Interviewer: The target is a DUF1492 domain-containing protein: MKKAVFLHMEAILRDYPKIDEYIKNRQNSAYYSIEDDRFIASLRWQKKCVTEVLLKTDFATKRVIDALYFQRNPNLTLEGVADHLHISRTNLYYKRNHFLETLRKELGW

The starting antibody Fv, with each chain numbered sequentially, is: VH: QVQLQESGGGLVNLGGSMTLSCVASGFTSDDTHISWVRQTPEKTLELVAAIIEKWNAIYYPDTLKGRVTISRDNAKKTLYLQMSSLNFEDTALYYCARTPDGTDYLVYWGQGTTVTVSS VL: DIELTQSPPSLPVSLGDQVSISCRSSQSLLNGDGDTRLHWYLQKPGQSPKLVIYKASNRASGVPDRFSGSGSGTDFTLKISRVAAEDLGLYFCSQNIGANITFGSGTKLEIK

All structures and binding effects here are computed, not measured.

Interviewer: What happens with arginine in place of VH Asp31 and asparagine in place of VL Ile97?

Designer: Predicted binding is about the same, so the starting design stays. VH Arg31 trades packing against target Phe59 for a salt bridge to target Asp66, perhaps an even exchange. VL residue 97 only grazes target Lys56 either way.

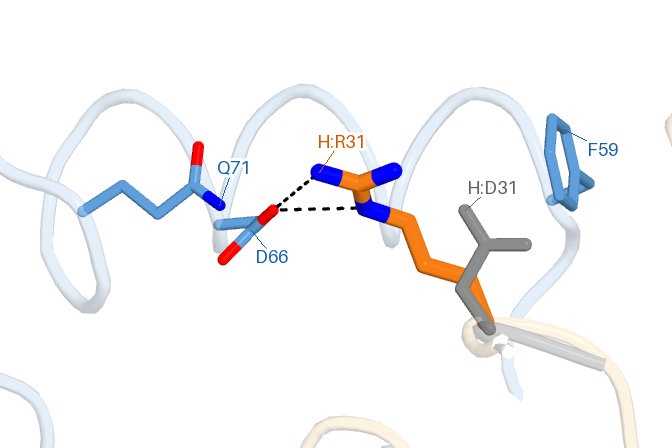
Arginine in place of VH Asp31 near Phe59, Asp66 and Gln71, with old side chains gray, new ones orange and target residues blue. Here and below, any dashes link polar atoms that lie close in one sampled model; the text counts only contacts that most of the models share.

Interviewer: How about lysine in place of VH Ala57, serine in place of VH Gly102 and glutamate in place of VL Ile97?

Designer: That variant is predicted to bind far worse. The alanine rests against target Thr51; the lysine also reaches target Tyr16 but brings its positive charge near target Lys47, which may be costly. The serine makes little contact, while the glutamate packs against target Lys56. The pose shifts, and VH Trp55 loses its hydrogen bond to target Asp66.

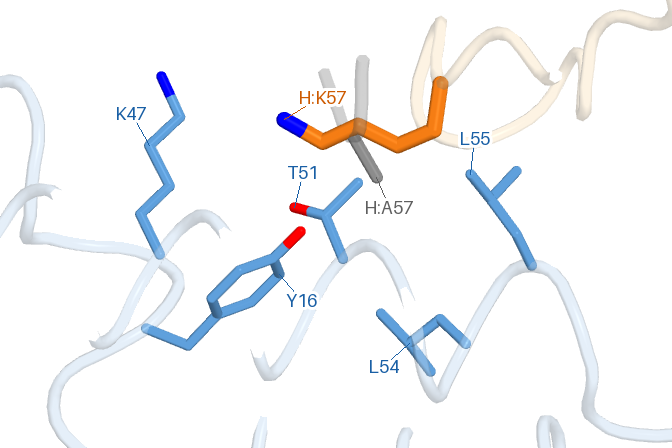
Lysine in place of VH Ala57, with target Tyr16, Lys47 and Thr51.

Interviewer: And glutamine in place of VH Ala57, with glutamate in place of VL Gly98?

Designer: Again, predicted binding is far worse. The glutamine leaves target Thr51 for Tyr16, and VL residue 98 still only brushes target Lys56. Glutamine is uncharged, so size may be the difficulty at VH position 57.

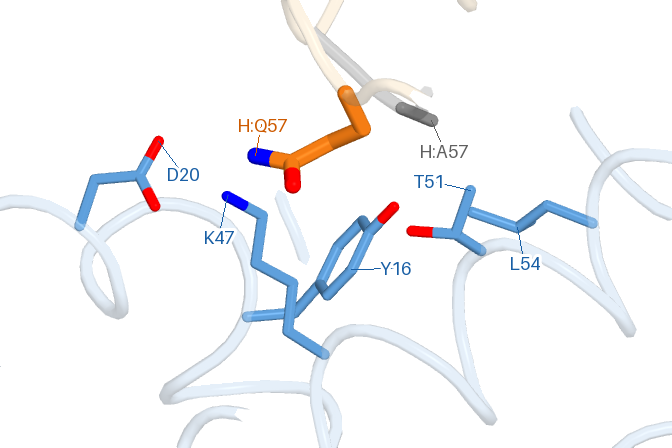
Glutamine in place of VH Ala57, with target Tyr16 and Thr51.

Interviewer: What about tyrosine in place of VH Asn56 and glutamate in place of VL Arg37?

Designer: The pair is predicted to bind far worse, with no reliable pose. The asparagine hardly touches the target, but the arginine donates a hydrogen bond to the backbone of target Lys56, which glutamate could not replace.

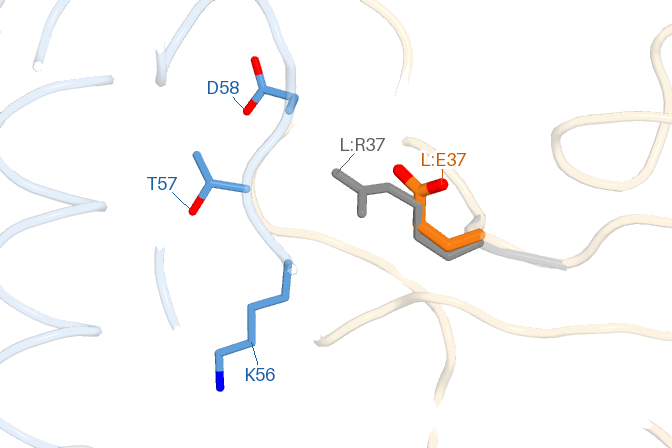
Glutamate in place of VL Arg37, laid onto the earlier pose, with target Lys56, Thr57 and Asp58.

Interviewer: Suppose we put histidine in place of both VH Ala57 and VH Ile58?

Designer: Binding is predicted to be far worse, and the placement becomes uncertain. Both original residues lie by target Thr51, the isoleucine only marginally. A ring at VH position 57 may simply be too bulky.

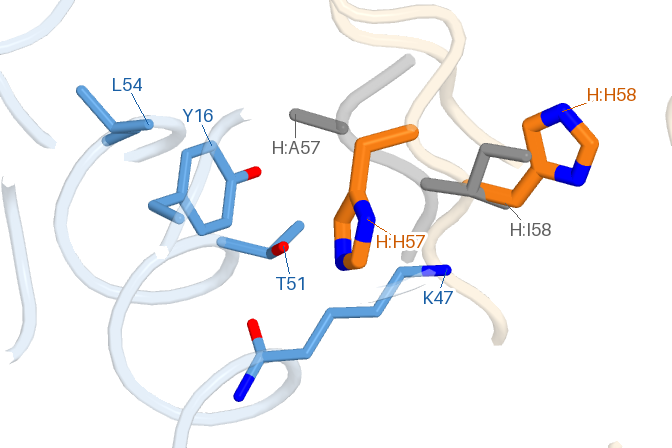
Histidines in place of VH Ala57 and Ile58, with target Tyr16, Thr51 and Leu54.

Interviewer: What of glutamine in place of VH Asn56, lysine in place of VH Tyr59 and glutamine in place of VL Ala99?

Designer: This variant is predicted to bind far worse and has no dependable pose. The tyrosine and alanine both pack against target Glu52 and Leu55. Flexible polar replacements may cover that leucine poorly, though the three effects cannot be separated.

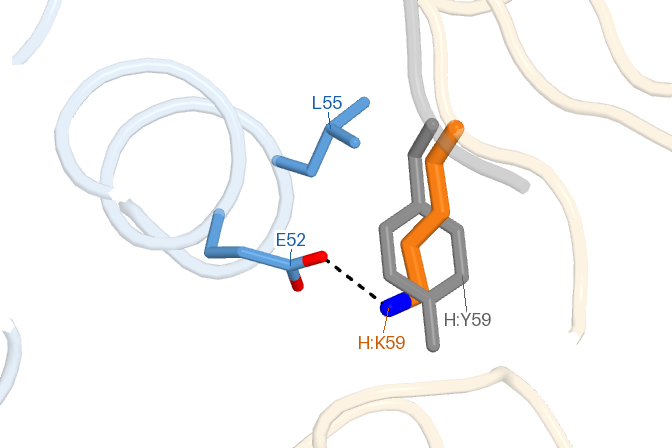
Lysine in place of VH Tyr59, with target Glu52 and Leu55.

Interviewer: And glutamate in place of VH Thr32, with phenylalanine in place of VL Asp33?

Designer: It is predicted to bind better and becomes the best design so far. The aspartate sits near another negative charge, target Asp58. Phenylalanine removes that pairing and packs against target Thr61, Tyr94, Lys95 and His98, where rings and lysine's hydrocarbon stem suit an aromatic partner. VH residue 32 has no steady contact before or after, so the ring is the likelier contributor.

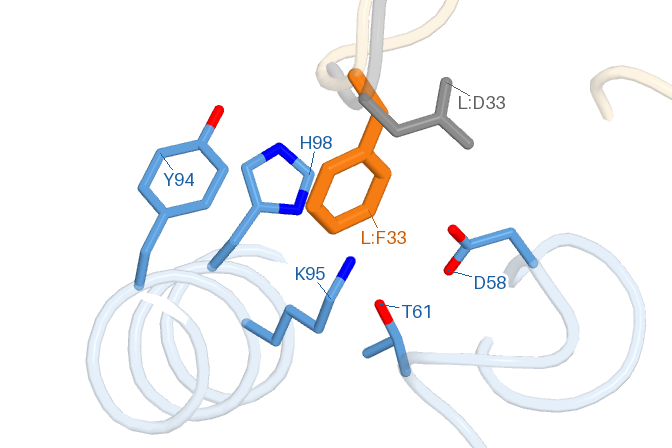
Phenylalanine in place of VL Asp33, with target Asp58, Thr61, Tyr94, Lys95 and His98.

Interviewer: From there, what about valine in place of VL Ala99 and leucine in place of VL Asn100?

Designer: Predicted binding is essentially unchanged, and neither is kept. Valine touches target Glu52 and Leu55 just as alanine does, and VL residue 100 remains without a lasting contact.

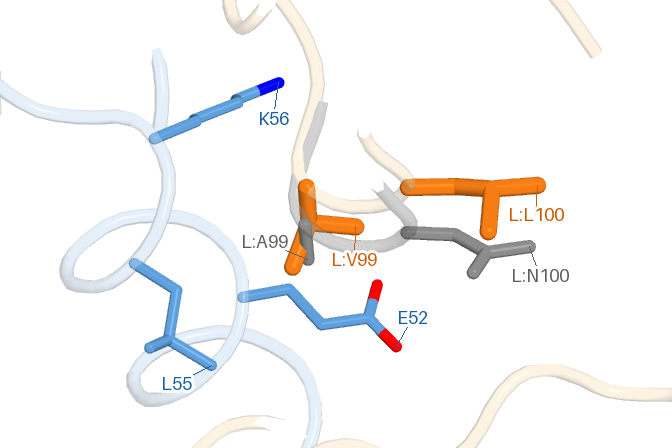
Valine in place of VL Ala99 and leucine in place of VL Asn100, with target Glu52, Leu55 and Lys56.

Interviewer: What if valine in place of VL Ala99 comes with proline in place of VL Gly32 and glutamate in place of VL Ile97?

Designer: Together they are predicted to bind better, and all three carry forward. Proline keeps the glycine's backbone hydrogen bond to target Tyr94 and adds packing against target His98. Glutamate settles against target Lys56, and valine now forms a backbone-to-backbone hydrogen bond with target Leu55. Proline may also stiffen its loop, but no substitution can be credited alone.

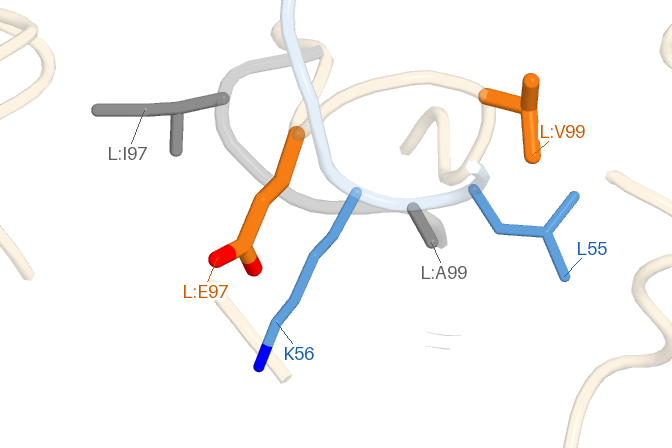
Valine in place of VL Ala99 and glutamate in place of VL Ile97, with target Leu55 and Lys56 and the old binder laid onto the new pose.

Interviewer: How about isoleucine in place of VH Asp31, serine in place of VL Pro32 and glutamine in place of VL Glu97?

Designer: The prediction is worse binding. Isoleucine extends its packing from target Phe59 to Lys62 and Arg63. However, serine loses the backbone hydrogen bond to target Tyr94, and glutamine only skims target Lys56. Those losses may outweigh the added packing.

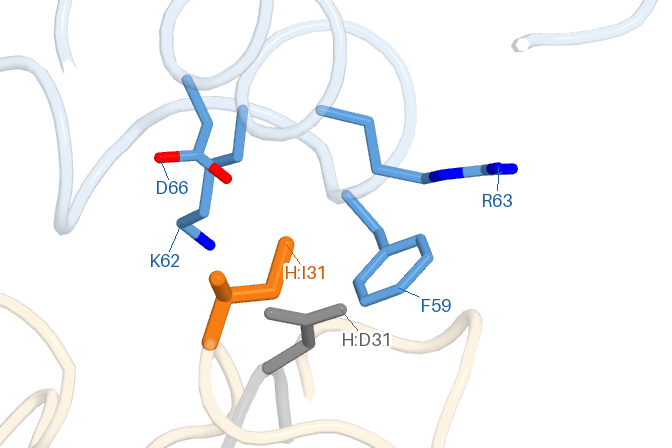
Isoleucine in place of VH Asp31, with target Phe59, Lys62, Arg63 and Asp66.

Interviewer: And tyrosine in place of VH Trp55, with serine in place of VL Asn96?

Designer: That is predicted to bind about equally well, so it is set aside. Tyrosine keeps target Leu54 and Phe70, gives up Tyr16 and Lys62, and hydrogen-bonds to target Asp66, plausibly balancing the smaller ring. Neither residue at VL position 96 engages the target steadily.

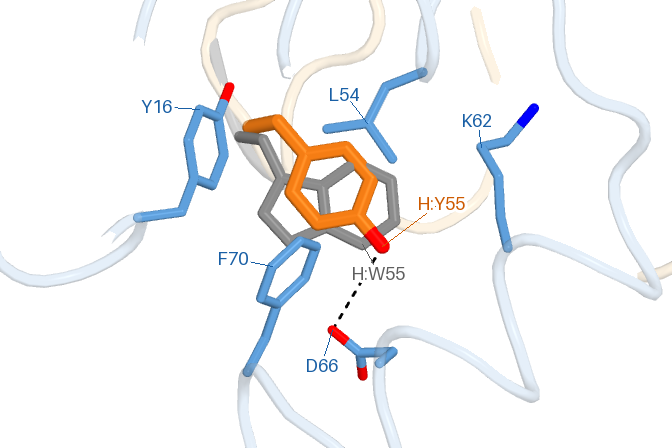
Tyrosine in place of VH Trp55, with target Tyr16, Leu54, Lys62, Asp66 and Phe70.

Interviewer: What comes of tyrosine in place of VH Asp104, leucine in place of VL Phe33 and alanine in place of VL Gly98?

Designer: Far worse binding is predicted. Although the aspartate lies near target Asp58, it packs against target Phe59 and hydrogen-bonds to its backbone; tyrosine loses both interactions. Leucine keeps target Tyr94 and His98 but misses Asp58 and Lys95, and alanine loses the glycine's faint contacts. The pose also shifts.

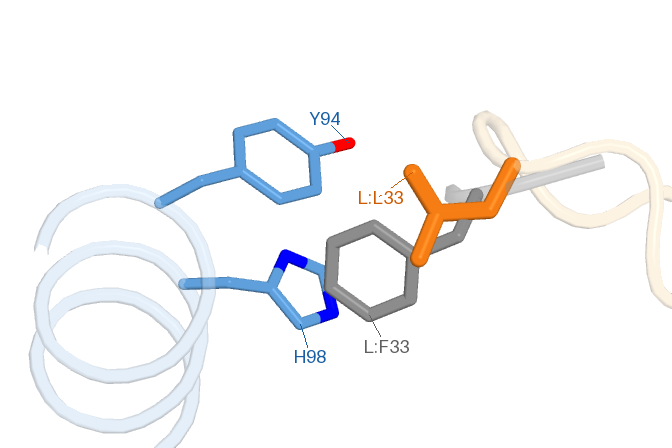
Leucine in place of VL Phe33, with target Tyr94 and His98 and the old binder laid onto the new pose.

Interviewer: What about phenylalanine in place of both VH Tyr59 and VH Gly102, with isoleucine in place of VL Phe33?

Designer: This variant is predicted to bind worse. VH residue 59 still covers target Leu55, and VH Phe102 gains packing against target Phe59 and Arg63. But isoleucine reaches only target Tyr94, suggesting that a branched side chain cannot span the patch a flat ring covers.

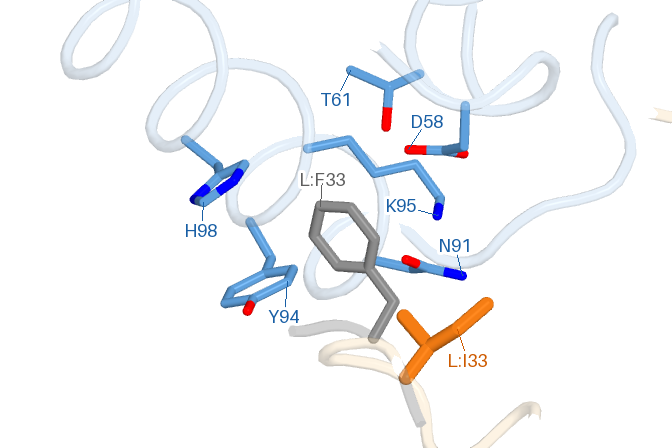
Isoleucine in place of VL Phe33, with target Asp58, Tyr94, Lys95 and His98.

Interviewer: And tyrosine in place of VH Trp55, alongside alanine in place of VH Thr99 and aspartate in place of VL Asn31?

Designer: Predicted binding is better, making this the best design so far. Tyrosine again hydrogen-bonds to target Asp66, while the other two positions have no steady contact before or after. Elsewhere, VH Glu32 now packs against target Phe59 and forms salt bridges with target Lys62 and Arg63. Since the earlier tyrosine variant brings no gain, its companions may help indirectly by reshaping the loops.

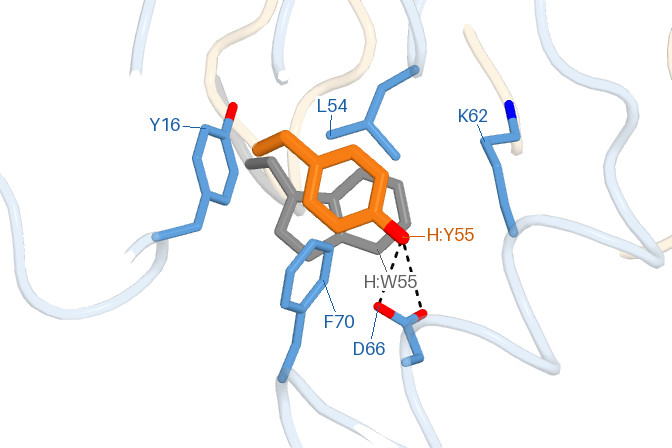
Tyrosine in place of VH Trp55, with target Leu54, Asp66 and Phe70.

Interviewer: How about leucine in place of VH Ile52, proline in place of VH Gly102 and serine in place of VH Asp104?

Designer: They are predicted to make binding far worse. Leucine adds target Leu54 and Lys62 to its Leu55 contact, and proline packs against target Phe59. Serine keeps the hydrogen bond to that residue's backbone but loses the aspartate's packing. Both VH Glu32 and VH Asp101 lose their salt bridges to target Arg63, which may explain the drop.

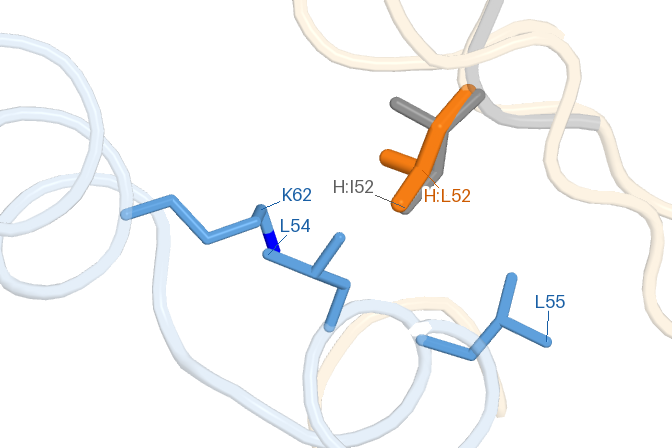
Leucine in place of VH Ile52, with target Leu54, Leu55 and Lys62.

Interviewer: What of phenylalanine in place of VH Tyr55, tyrosine in place of VL Phe33 and glutamine in place of VL Val99?

Designer: Predicted binding is far worse. Without a hydroxyl, VH residue 55 cannot hydrogen-bond to target Asp66. VL Tyr33 gains a hydrogen bond to target Thr61 but loses target His98, while glutamine preserves the valine's contacts. The salt bridges to target Lys62 and Arg63 disappear too, a likely cost.

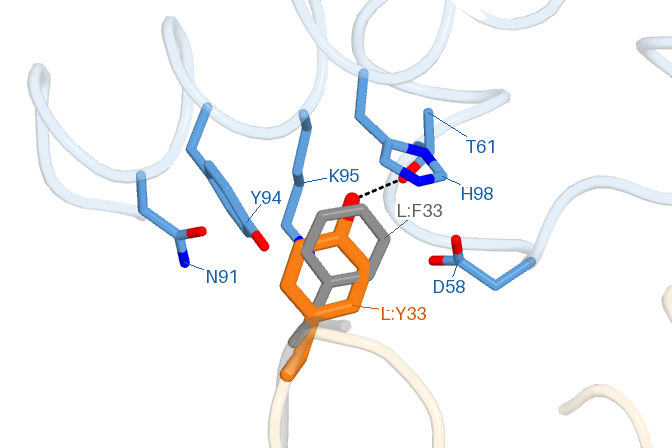
Tyrosine in place of VL Phe33, with target Thr61, Tyr94, Lys95 and His98.

Interviewer: And tyrosine in place of VH Ile52, with phenylalanine in place of VH Asp104?

Designer: The variant is predicted to bind far worse, and no trustworthy pose emerges. The rings may crowd target Leu55 and Phe59, and a phenylalanine side chain cannot hydrogen-bond to the target's backbone.

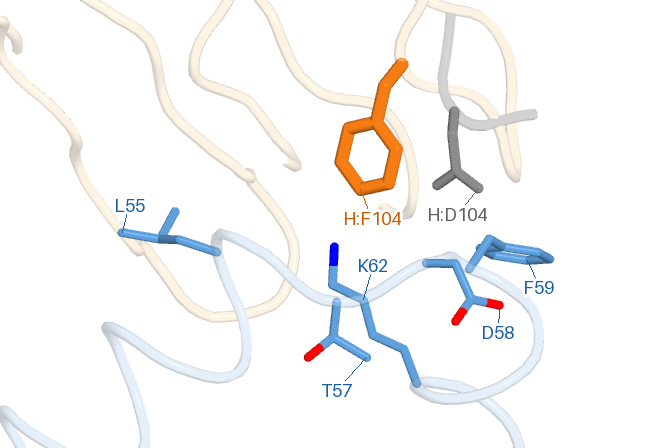
Phenylalanine in place of VH Asp104, with target Asp58 and Phe59.

Interviewer: What about tryptophan in place of VH Tyr55 and arginine in place of VL Phe33?

Designer: That pair is predicted to bind far worse. Arginine forms a salt bridge with target Asp58, but gives up the ring's packing and approaches the like charge of target Lys95. Tryptophan loses the hydrogen bond to target Asp66, and VH Glu32 loses its salt bridges.

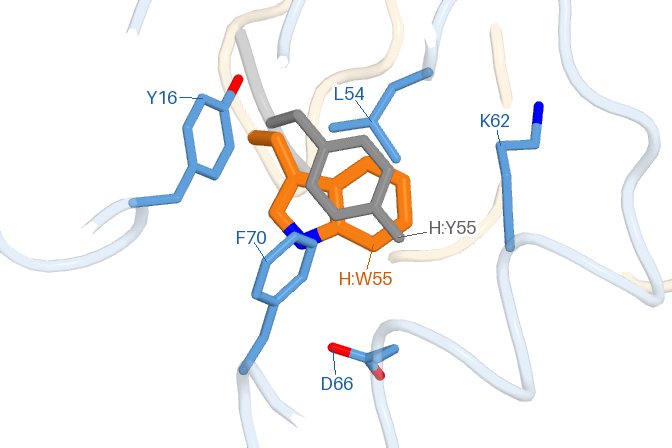
Tryptophan in place of VH Tyr55, with target Leu54, Lys62, Asp66 and Phe70.

Interviewer: Which design is best overall?

Designer: The one with Glu32, Tyr55 and Ala99 in VH, and Asp31, Pro32, Phe33, Glu97 and Val99 in VL. It is predicted to bind far better than the start, with a confidently modelled interface: VH: QVQLQESGGGLVNLGGSMTLSCVASGFTSDDEHISWVRQTPEKTLELVAAIIEKYNAIYYPDTLKGRVTISRDNAKKTLYLQMSSLNFEDTALYYCARAPDGTDYLVYWGQGTTVTVSS VL: DIELTQSPPSLPVSLGDQVSISCRSSQSLLDPFGDTRLHWYLQKPGQSPKLVIYKASNRASGVPDRFSGSGSGTDFTLKISRVAAEDLGLYFCSQNEGVNITFGSGTKLEIK

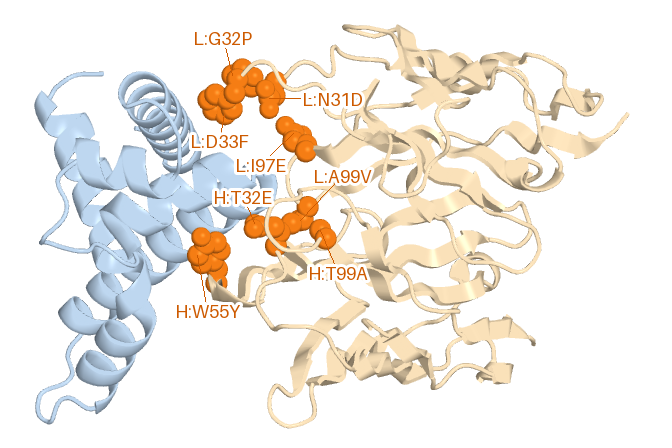
The final complex, with the target pale blue, the binder pale orange and side chains that differ from the start as orange spheres.

Interviewer: What does this target want from a binder?

Designer: The predictions favor phenylalanine at VL position 33 against target Tyr94, Lys95 and His98, with VL Pro32 beside it. They favor nonpolar cover for target Leu55 from VH Ile52, Ala57 and Tyr59 and VL Val99. VH position 55 suits a ring that packs against target Leu54 and Phe70 and hydrogen-bonds to Asp66, which also pairs with VH Lys54. Acidic VH Glu32 and Asp101 meet the target's basic Lys62 and Arg63 patch, while VH Asp104 holds the backbone of target Phe59.

They disfavor larger residues at VH position 57, rings at VH position 104, charged or aliphatic residues at VL position 33, and extra packing that costs salt bridges. Because the substitutions come in groups, each single-position preference remains an inference.